# Minibinder edits against an Escherichia gp53-like domain-containing protein

The target is a gp53-like domain-containing protein from Escherichia.

Target sequence: MSSFLSGSTASAFWYKLPCGMVVMGGNASGITSGTAGNAVFFPIPFPNACSSVVVTLVSNGLYADTVSFNTYIPGTDRFNVYTNTSGTYTIYYLAVGS

Starting binder: SEEERFLMKALRLMFKFMRVRSPKEEREAMEEMDRLLDEALEIGNPLLAKIFYHMMMIAGGREMRREIEERFRRFRERWRRR

Predicted complex (target, then binder):
Amino acid sequence: MSSFLSGSTASAFWYKLPCGMVVMGGNASGITSGTAGNAVFFPIPFPNACSSVVVTLVSNGLYADTVSFNTYIPGTDRFNVYTNTSGTYTIYYLAVGS
Amino acid sequence: SEEERFLMKALRLMFKFMRVRSPKEEREAMEEMDRLLDEALEIGNPLLAKIFYHMMMIAGGREMRREIEERFRRFRERWRRR
Repeated sequence: MSSFLSGSTASAFWYKLPCGMVVMGGNASGITSGTAGNAVFFPIPFPNACSSVVVTLVSNGLYADTVSFNTYIPGTDRFNVYTNTSGTYTIYYLAVGS
Repeated sequence: SEEERFLMKALRLMFKFMRVRSPKEEREAMEEMDRLLDEALEIGNPLLAKIFYHMMMIAGGREMRREIEERFRRFRERWRRR
């Protein structure tokens, strides 16, 4: 079976390691404030679980805002990201799991 | 595998960048980044290079992002000439 061991799209990538670890990441745009949060879907679902996600603001200059993000991982196919700072942001994310 | 070892080194370096507290630590982290870029070029897998770029952009503070981008710009030029 072709297993999709690794691949990418314009905005995301995934890499399955022989040990079973999966590393995924990419960009997500349209991230905004509010208690509803922002769903960011992985390019492929983790087979078992997403263990950790880190995010950071995409900045294009010296005047980049200081913006805090919080994350929550409700399942295997996405994470939610939250901020209290009003605006519309693009983030880099990196997720690891198995 | 060589690719797995590369990704583990890259992940470790990402956390090192997040913990940088001094110019000395910054220089050490940048030197390791240079060595890993050489490894990525030798391995020749463009997906690993893309993943490494992403890891470094996540890890960089605003001060280091410009230097990280310049190194990847030079890396992409070396890649193209291969």

All structures and binding changes described here are computational predictions, not measurements.

## 1. Binder positions 3, 11 and 50

E3Q/L11I/K50Q gives a predicted loss, and the starting design remains the baseline. In that design, binder Glu3 hydrogen-bonds to target Tyr15, Leu11 grazes target Leu94, and Lys50 lies against target Ser8 while bonding to the Thr9 backbone. The candidate cannot be placed reliably on the target. Neutralizing two charged hydrogen-bonding groups may contribute, but the edits are not separated.

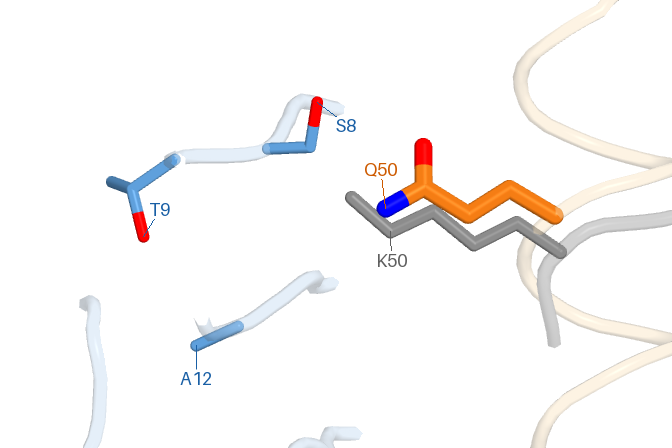
K50Q near target Ser8, Thr9 and Ala12, with the old side chain in gray, the new one in orange and target residues in blue. In every panel, a dashed line is a polar contact in that particular model; the text follows the consensus of the predictions, so the two can differ.

## 2. Binder positions 3, 48 and 55

With E3Q/L48G/M55L, computed binding goes down sharply. Baseline Glu3 and Leu48 both engage target Tyr15, while Met55 rests against target Leu94. No dependable bound arrangement emerges after the edits. Glycine removes a hydrophobic side chain and tends to destabilize helices, making it a plausible but unproven cause.

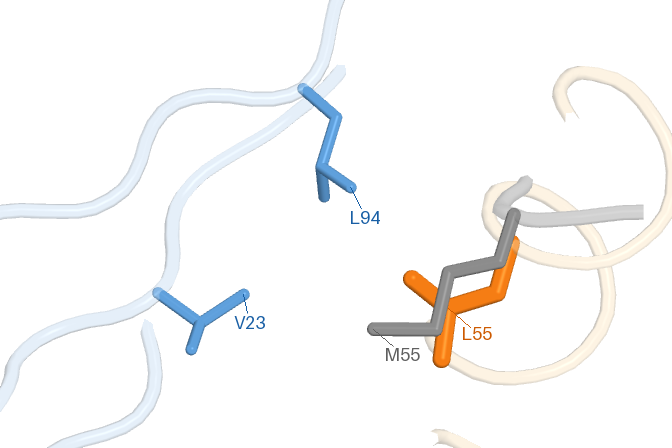
M55L beside target Val23 and Leu94.

## 3. Binder position 50

K50R makes the modelled interaction stronger and becomes the baseline. Lysine touches target Ser8 and hydrogen-bonds to the Thr9 backbone, whereas arginine bonds to the backbone of Thr9, Ala10 and Ala12. Its broad guanidinium group can donate hydrogen bonds in several directions, which probably suits the carbonyls around this target loop. Binder Met18 also gains contact with target Val54.

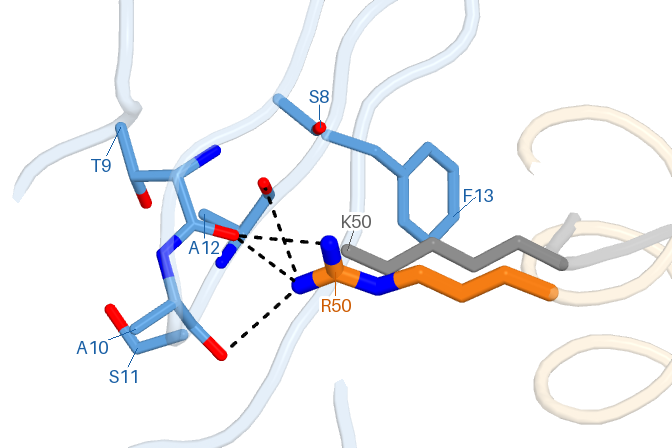
K50R alongside the target segment from Ser8 to Phe13.

## 4. Binder positions 4, 47 and 51

E4M/L47H/I51L is expected to hurt considerably and is dropped. In the baseline, Glu4 meets target Pro18, Leu47 covers target Gly7, and Ile51 sits against target Phe13 and Tyr15. The candidate's position is uncertain, so its contacts cannot be compared. A polar ring at 47 or altered branching at 51 could disturb the fit over the target's strands, as could the edit near Pro18.

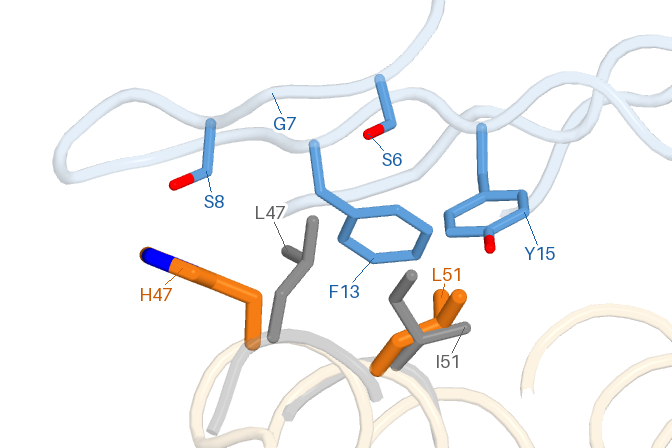
L47H and I51L, laid onto the baseline pose, near target Gly7, Phe13 and Tyr15.

## 5. Binder positions 14, 47 and 62

Computed binding falls with M14L/L47Q/R62N, leaving the baseline unchanged. The binder shifts on the target. Leu14 keeps methionine's contact with target Leu94, but Gln47 only brushes target Ser6 where leucine covered Gly7. Asn62 trades arginine's contacts at target Tyr63 and Asp65 for backbone hydrogen bonds to Leu57 and Ser59, plus contact with Val58.

Binder Met8 gains target Tyr15, and Leu11 gains target Leu17 and Val23. Meanwhile, binder Glu4, Met18 and Leu48 lose target Pro18, Val54 and Tyr15, respectively. The new contacts apparently do not compensate for those given up.

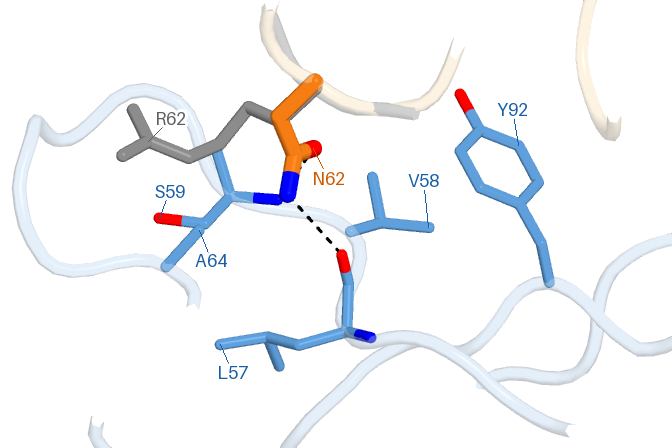
R62N near target Leu57, Val58 and Ser59, with the old binder laid onto the new pose.

## 6. Binder position 7

L7Q produces a large predicted loss and is not kept. Leu7, on the binder's first helix, nestles against target Tyr15 and Leu17; with glutamine, no reliable complex is predicted. These aromatic and aliphatic surfaces probably need a nonpolar partner, since an amide here would shed water without an obvious replacement for its hydrogen bonds.

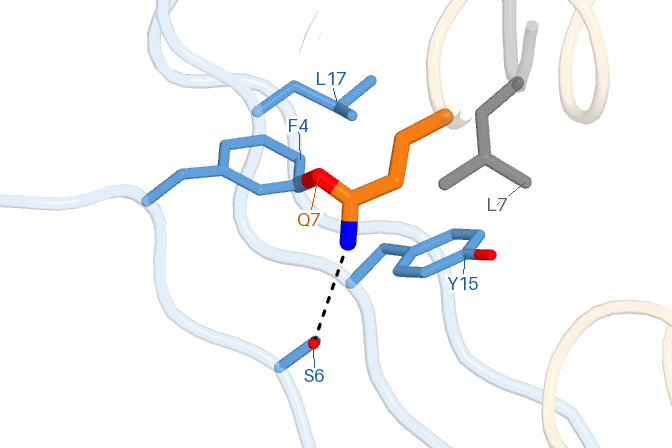
L7Q next to target Tyr15 and Leu17.

## 7. Binder positions 11, 51 and 54

The modelled interaction becomes much weaker with L11A/I51L/H54N, so the baseline stands. Binder Leu11 has only slight contact with target Met21, but Ile51 covers target Phe13 and Tyr15, and His54 fits against target Phe13, Gly26 and Tyr92. The candidate has no well-defined placement. Asparagine lacks histidine's aromatic ring and may fill this site poorly, although its effect is not isolated.

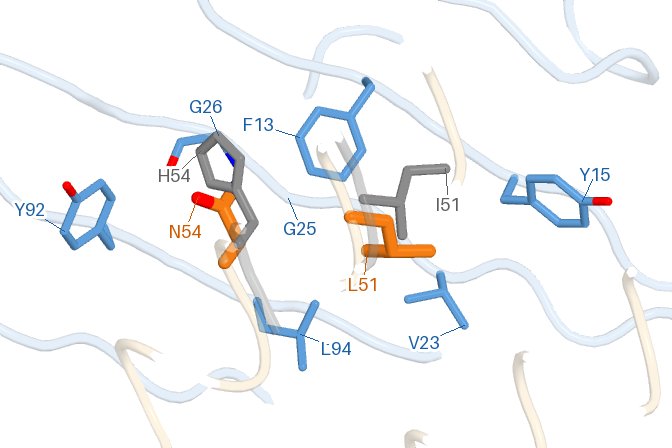
H54N and I51L among target Phe13, Tyr15, Gly26 and Tyr92.

## 8. Binder positions 3, 47 and 53

E3N/L47F/Y53I lowers computed binding and is set aside. Asn3, like the glutamate it replaces, only skims target Tyr15. Phe47 extends leucine's contact with target Gly7 to Ser6, Phe13 and Tyr15, while Ile53 gives up tyrosine's hydrogen bond to target Tyr92. Binder Leu48 also loses Tyr15, and Arg50 loses its bond to the target Ala10 backbone. The larger ring may gain its contacts at its neighbors' expense.

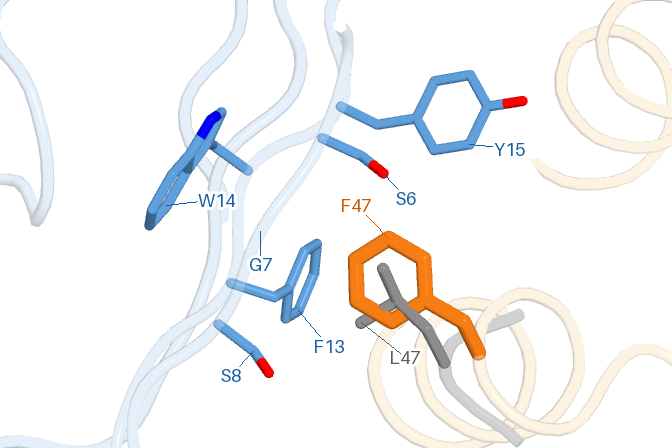
L47F beside target Ser6, Gly7, Phe13 and Tyr15.

## 9. Binder position 47

For L47S, computed binding drops steeply, and the edit is discarded. Leucine, on the binder's third helix, lies over target Gly7, but the serine candidate cannot be positioned with confidence. Glycine leaves the strand's backbone exposed to a neighboring side chain. A small, polar serine probably cannot cover that surface as leucine does.

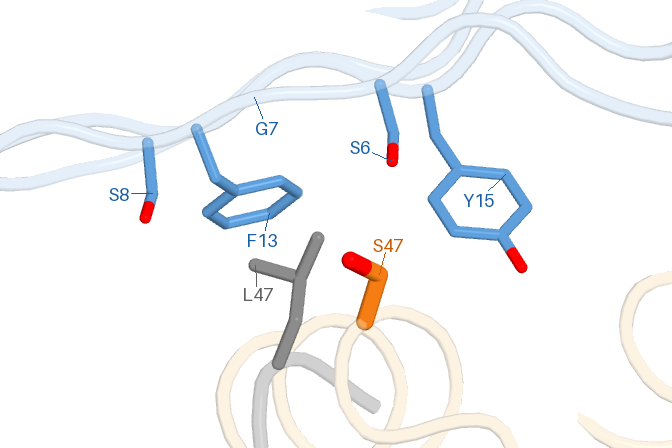
L47S near target Ser6, Gly7 and Ser8.

## 10. Binder positions 47, 50 and 65

A large predicted loss follows L47D/R50H/R65I, and none of the edits is retained. In the baseline, Leu47 covers target Gly7, Arg50 bonds to the backbone of target Thr9, Ala10 and Ala12, and Arg65 bonds to target Thr56 and the Leu57 backbone. The candidate's binding mode is unresolved. Each edit could matter: aspartate puts charge at a nonpolar contact, histidine lacks arginine's reach, and isoleucine has no side-chain hydrogen-bond donor.

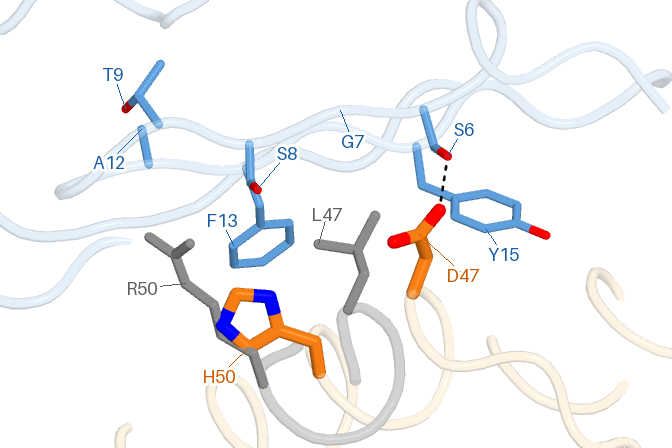
R50H and L47D near target Gly7, Ser8, Thr9 and Ala12.

## 11. Binder position 4

E4Y is expected to hurt substantially, so glutamate stays. Binder Glu4 lies against Pro18 in a target loop, and the tyrosine candidate yields no trustworthy bound structure. A bulky ring may fit this loop less well than a flexible acidic chain, but the single edit changes both shape and charge, leaving the cause open.

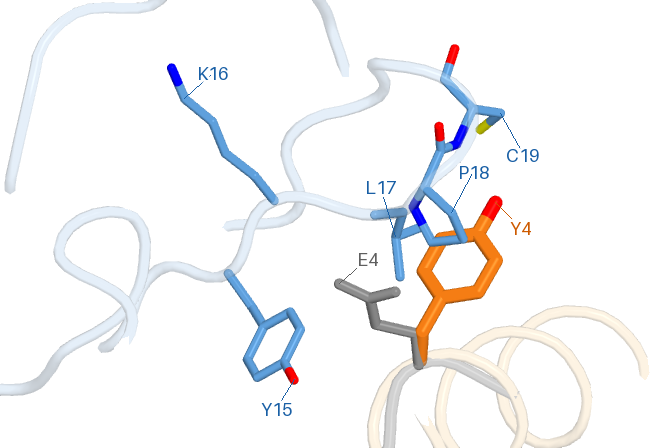
E4Y, laid onto the baseline pose, near target Leu17, Pro18 and Cys19.

## 12. Binder position 66

R66D leaves computed binding essentially unchanged and is not adopted. Neither side chain, on the binder's fourth helix, makes lasting contact with the target, which probably explains why charge reversal is tolerated. Binder Met18 loses target Val54, suggesting that this contact contributes little.

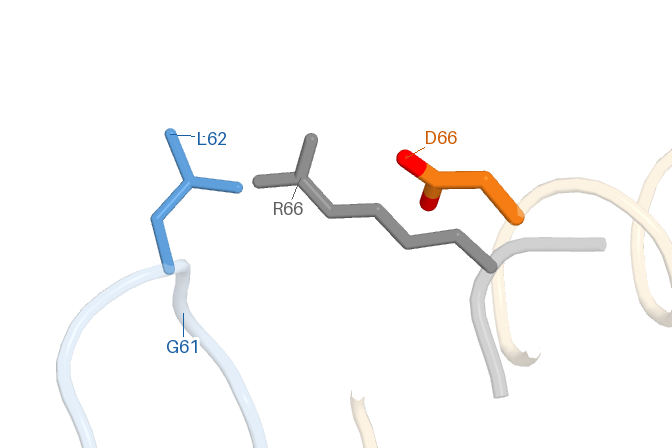
R66D shown with target Gly61 and Leu62.

## 13. Binder positions 18, 53 and 58

With M18V/Y53L/I58V, the modelled interaction holds about level, and the baseline is retained. Val18 loses methionine's contact with target Val54, and Leu53 loses tyrosine's hydrogen bond to target Tyr92. Val58 gives up isoleucine's contact with target Tyr93 but keeps Val54, Tyr92 and Leu94. The lost contacts appear dispensable in this combination, perhaps because valine preserves most of the hydrophobic fit at 58.

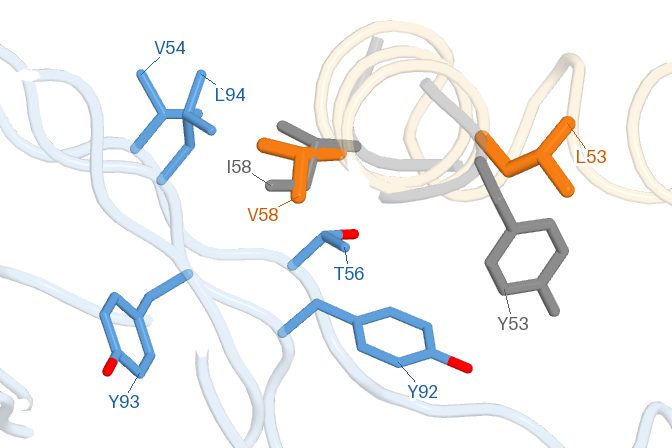
I58V and Y53L near target Val54, Tyr92, Tyr93 and Leu94.

## 14. Binder positions 7, 47 and 66

L7I/L47Y/R66K weakens the modelled interaction greatly and is rejected. Baseline Leu7 touches target Tyr15 and Leu17, Leu47 touches target Gly7, and Arg66 has no persistent partner. The candidate's orientation is unclear. Because position 66 tolerates even a charge reversal, the leucine replacements are the likelier causes, through altered branching at 7 or added bulk at 47.

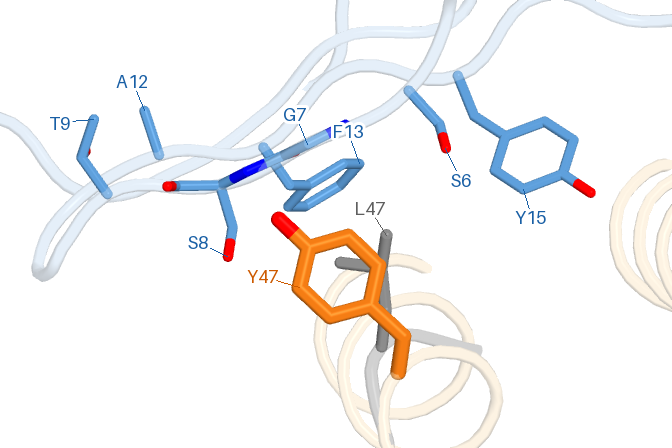
L47Y, laid onto the baseline pose, near target Ser6, Gly7, Phe13 and Tyr15.

## 15. Binder positions 11, 47 and 51

L11P/L47A/I51L brings a severe predicted loss, and the baseline carries on. The original residues lightly touch target Met21, cover Gly7, and adjoin Phe13 and Tyr15, respectively. No credible placement is found for the candidate. Proline may disrupt the first helix, and alanine offers little cover for Gly7. I51L again accompanies a large decline, but always alongside other disruptive possibilities.

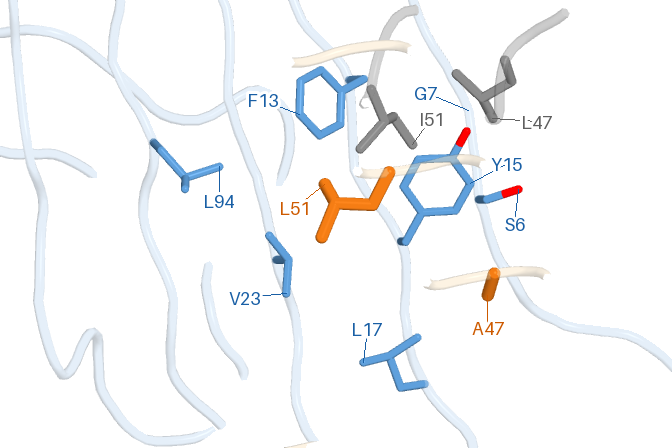
I51L and L47A near target Gly7, Phe13 and Tyr15.

## 16. Binder positions 1, 2 and 33

S1D/E2R/M33I makes the modelled interaction stronger and becomes the baseline. None of these positions holds a consistent target contact before or after editing, so the contacts do not explain the result. An indirect effect on the start of the first helix, or on the second helix around Ile33, is possible.

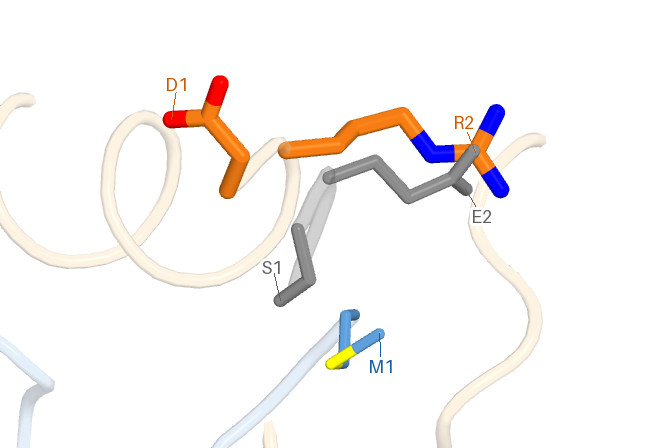
S1D and E2R shown with target Met1.

## 17. Binder positions 8, 53 and 59

M8F/Y53E/A59G gives a predicted gain and becomes the baseline. Where Met8 only grazes target Leu17, Phe8 lies against Leu17, Cys19 and Met21. Glu53 loses tyrosine's by now faint contact with target Tyr92, and position 59 has no regular partner as either alanine or glycine. Binder Asp1 also gains target Pro18. A broad ring filling a hydrophobic patch is an attractive explanation, although M8F is not tested alone.

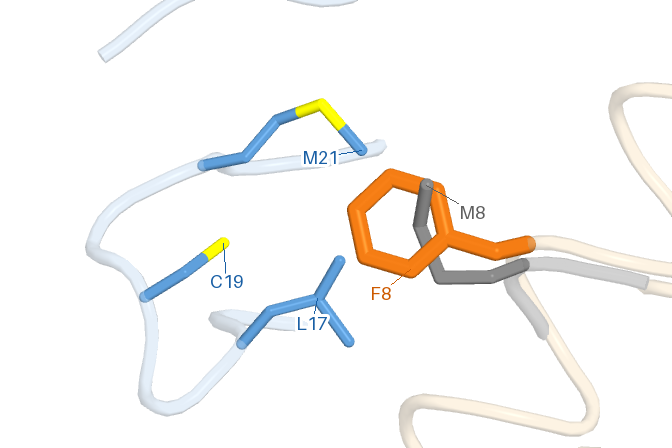
M8F beside target Leu17, Cys19 and Met21.

## 18. Binder positions 1, 4 and 11

Computed binding goes down markedly with D1N/E4D/L11A, which is not carried forward. Asn1 loses aspartate's contact with target Pro18. Baseline Glu4 spans target Leu17, Pro18 and Cys19 and bonds to the Cys19 backbone; the shorter Asp4 keeps only Pro18 of these and instead bonds to Tyr15. Ala11 loses leucine's slight contact with target Leu94.

Binder Phe8 also loses target Leu17 and Met21, while His54 gains target Gly25. The first helix appears less well seated, even though position 4 keeps its charge.

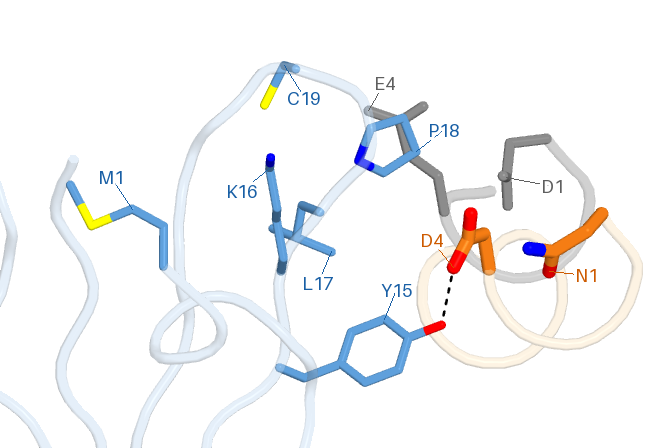
E4D and D1N near target Tyr15, Leu17, Pro18 and Cys19.

## 19. Binder positions 8, 50 and 65

F8A/R50F/R65A is expected to hurt badly, and the baseline is kept. Ala8 gives up phenylalanine's contacts with target Leu17, Cys19 and Met21. Phe50 touches target Ser8 and Phe13 but cannot reproduce arginine's hydrogen bonds to Ser8 and the backbone of Thr9, Ala10 and Ala12. Ala65 loses only faint contacts with target Leu57, Val58, Ser59 and Tyr92.

Binder Asp1 loses target Pro18, while His54 gains target Gly25. The edits at 8 and 50 remove the most substantial interactions and probably dominate the result.

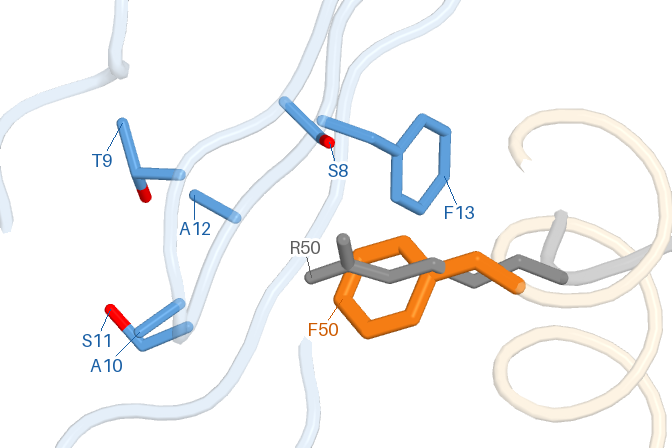
R50F alongside the target segment from Ser8 to Phe13.

## Final design

The best design is candidate 17, which carries S1D/E2R/M8F/M33I/K50R/Y53E/A59G. Its computed binding is far stronger than the starting design's, and its interface is predicted with confidence.

Final binder: DREERFLFKALRLMFKFMRVRSPKEEREAMEEIDRLLDEALEIGNPLLARIFEHMMMIGGGREMRREIEERFRRFRERWRRR

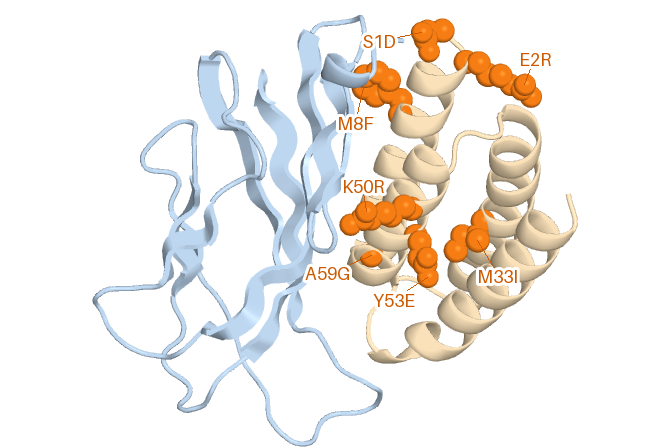
The final complex, with the target in pale blue, the binder in pale orange and side chains that differ from the start as orange spheres.

## What the predictions favor

The predictions favor hydrophobic cover over the target's strands, with hydrogen bonds to the adjoining loops. Single edits give the clearest support to binder Leu7 against target Tyr15, Leu47 over target Gly7, Arg50 along the target backbone from Thr9 to Ala12, and Glu4 at the target loop around Pro18. Combined edits also support a large nonpolar side chain, phenylalanine, at binder position 8 against target Leu17, Cys19 and Met21.

The binder's third helix supplies much of the remaining interface, though its other positions are not tested individually. Leu48 and Ile51 meet target Tyr15, and His54 sits between target Phe13 and Tyr92 while bonding to the backbone of Gly26 and Tyr93. Nonpolar Met55, Met57 and Ile58, joined by Met14 from the first helix, cover target Tyr92 and Leu94. Binder positions 18, 53 and 66 appear more permissive, as does a modest shortening at 58.

The predictions argue against polar replacements for binder Leu7 or Leu47, and no candidate that replaces Leu47, with a larger or smaller residue, matches its baseline. They also discourage altering the size of Glu4, trimming Phe8, or giving up the hydrogen-bond donors of Arg50. New contacts are not expected to help reliably when they come at the cost of established ones.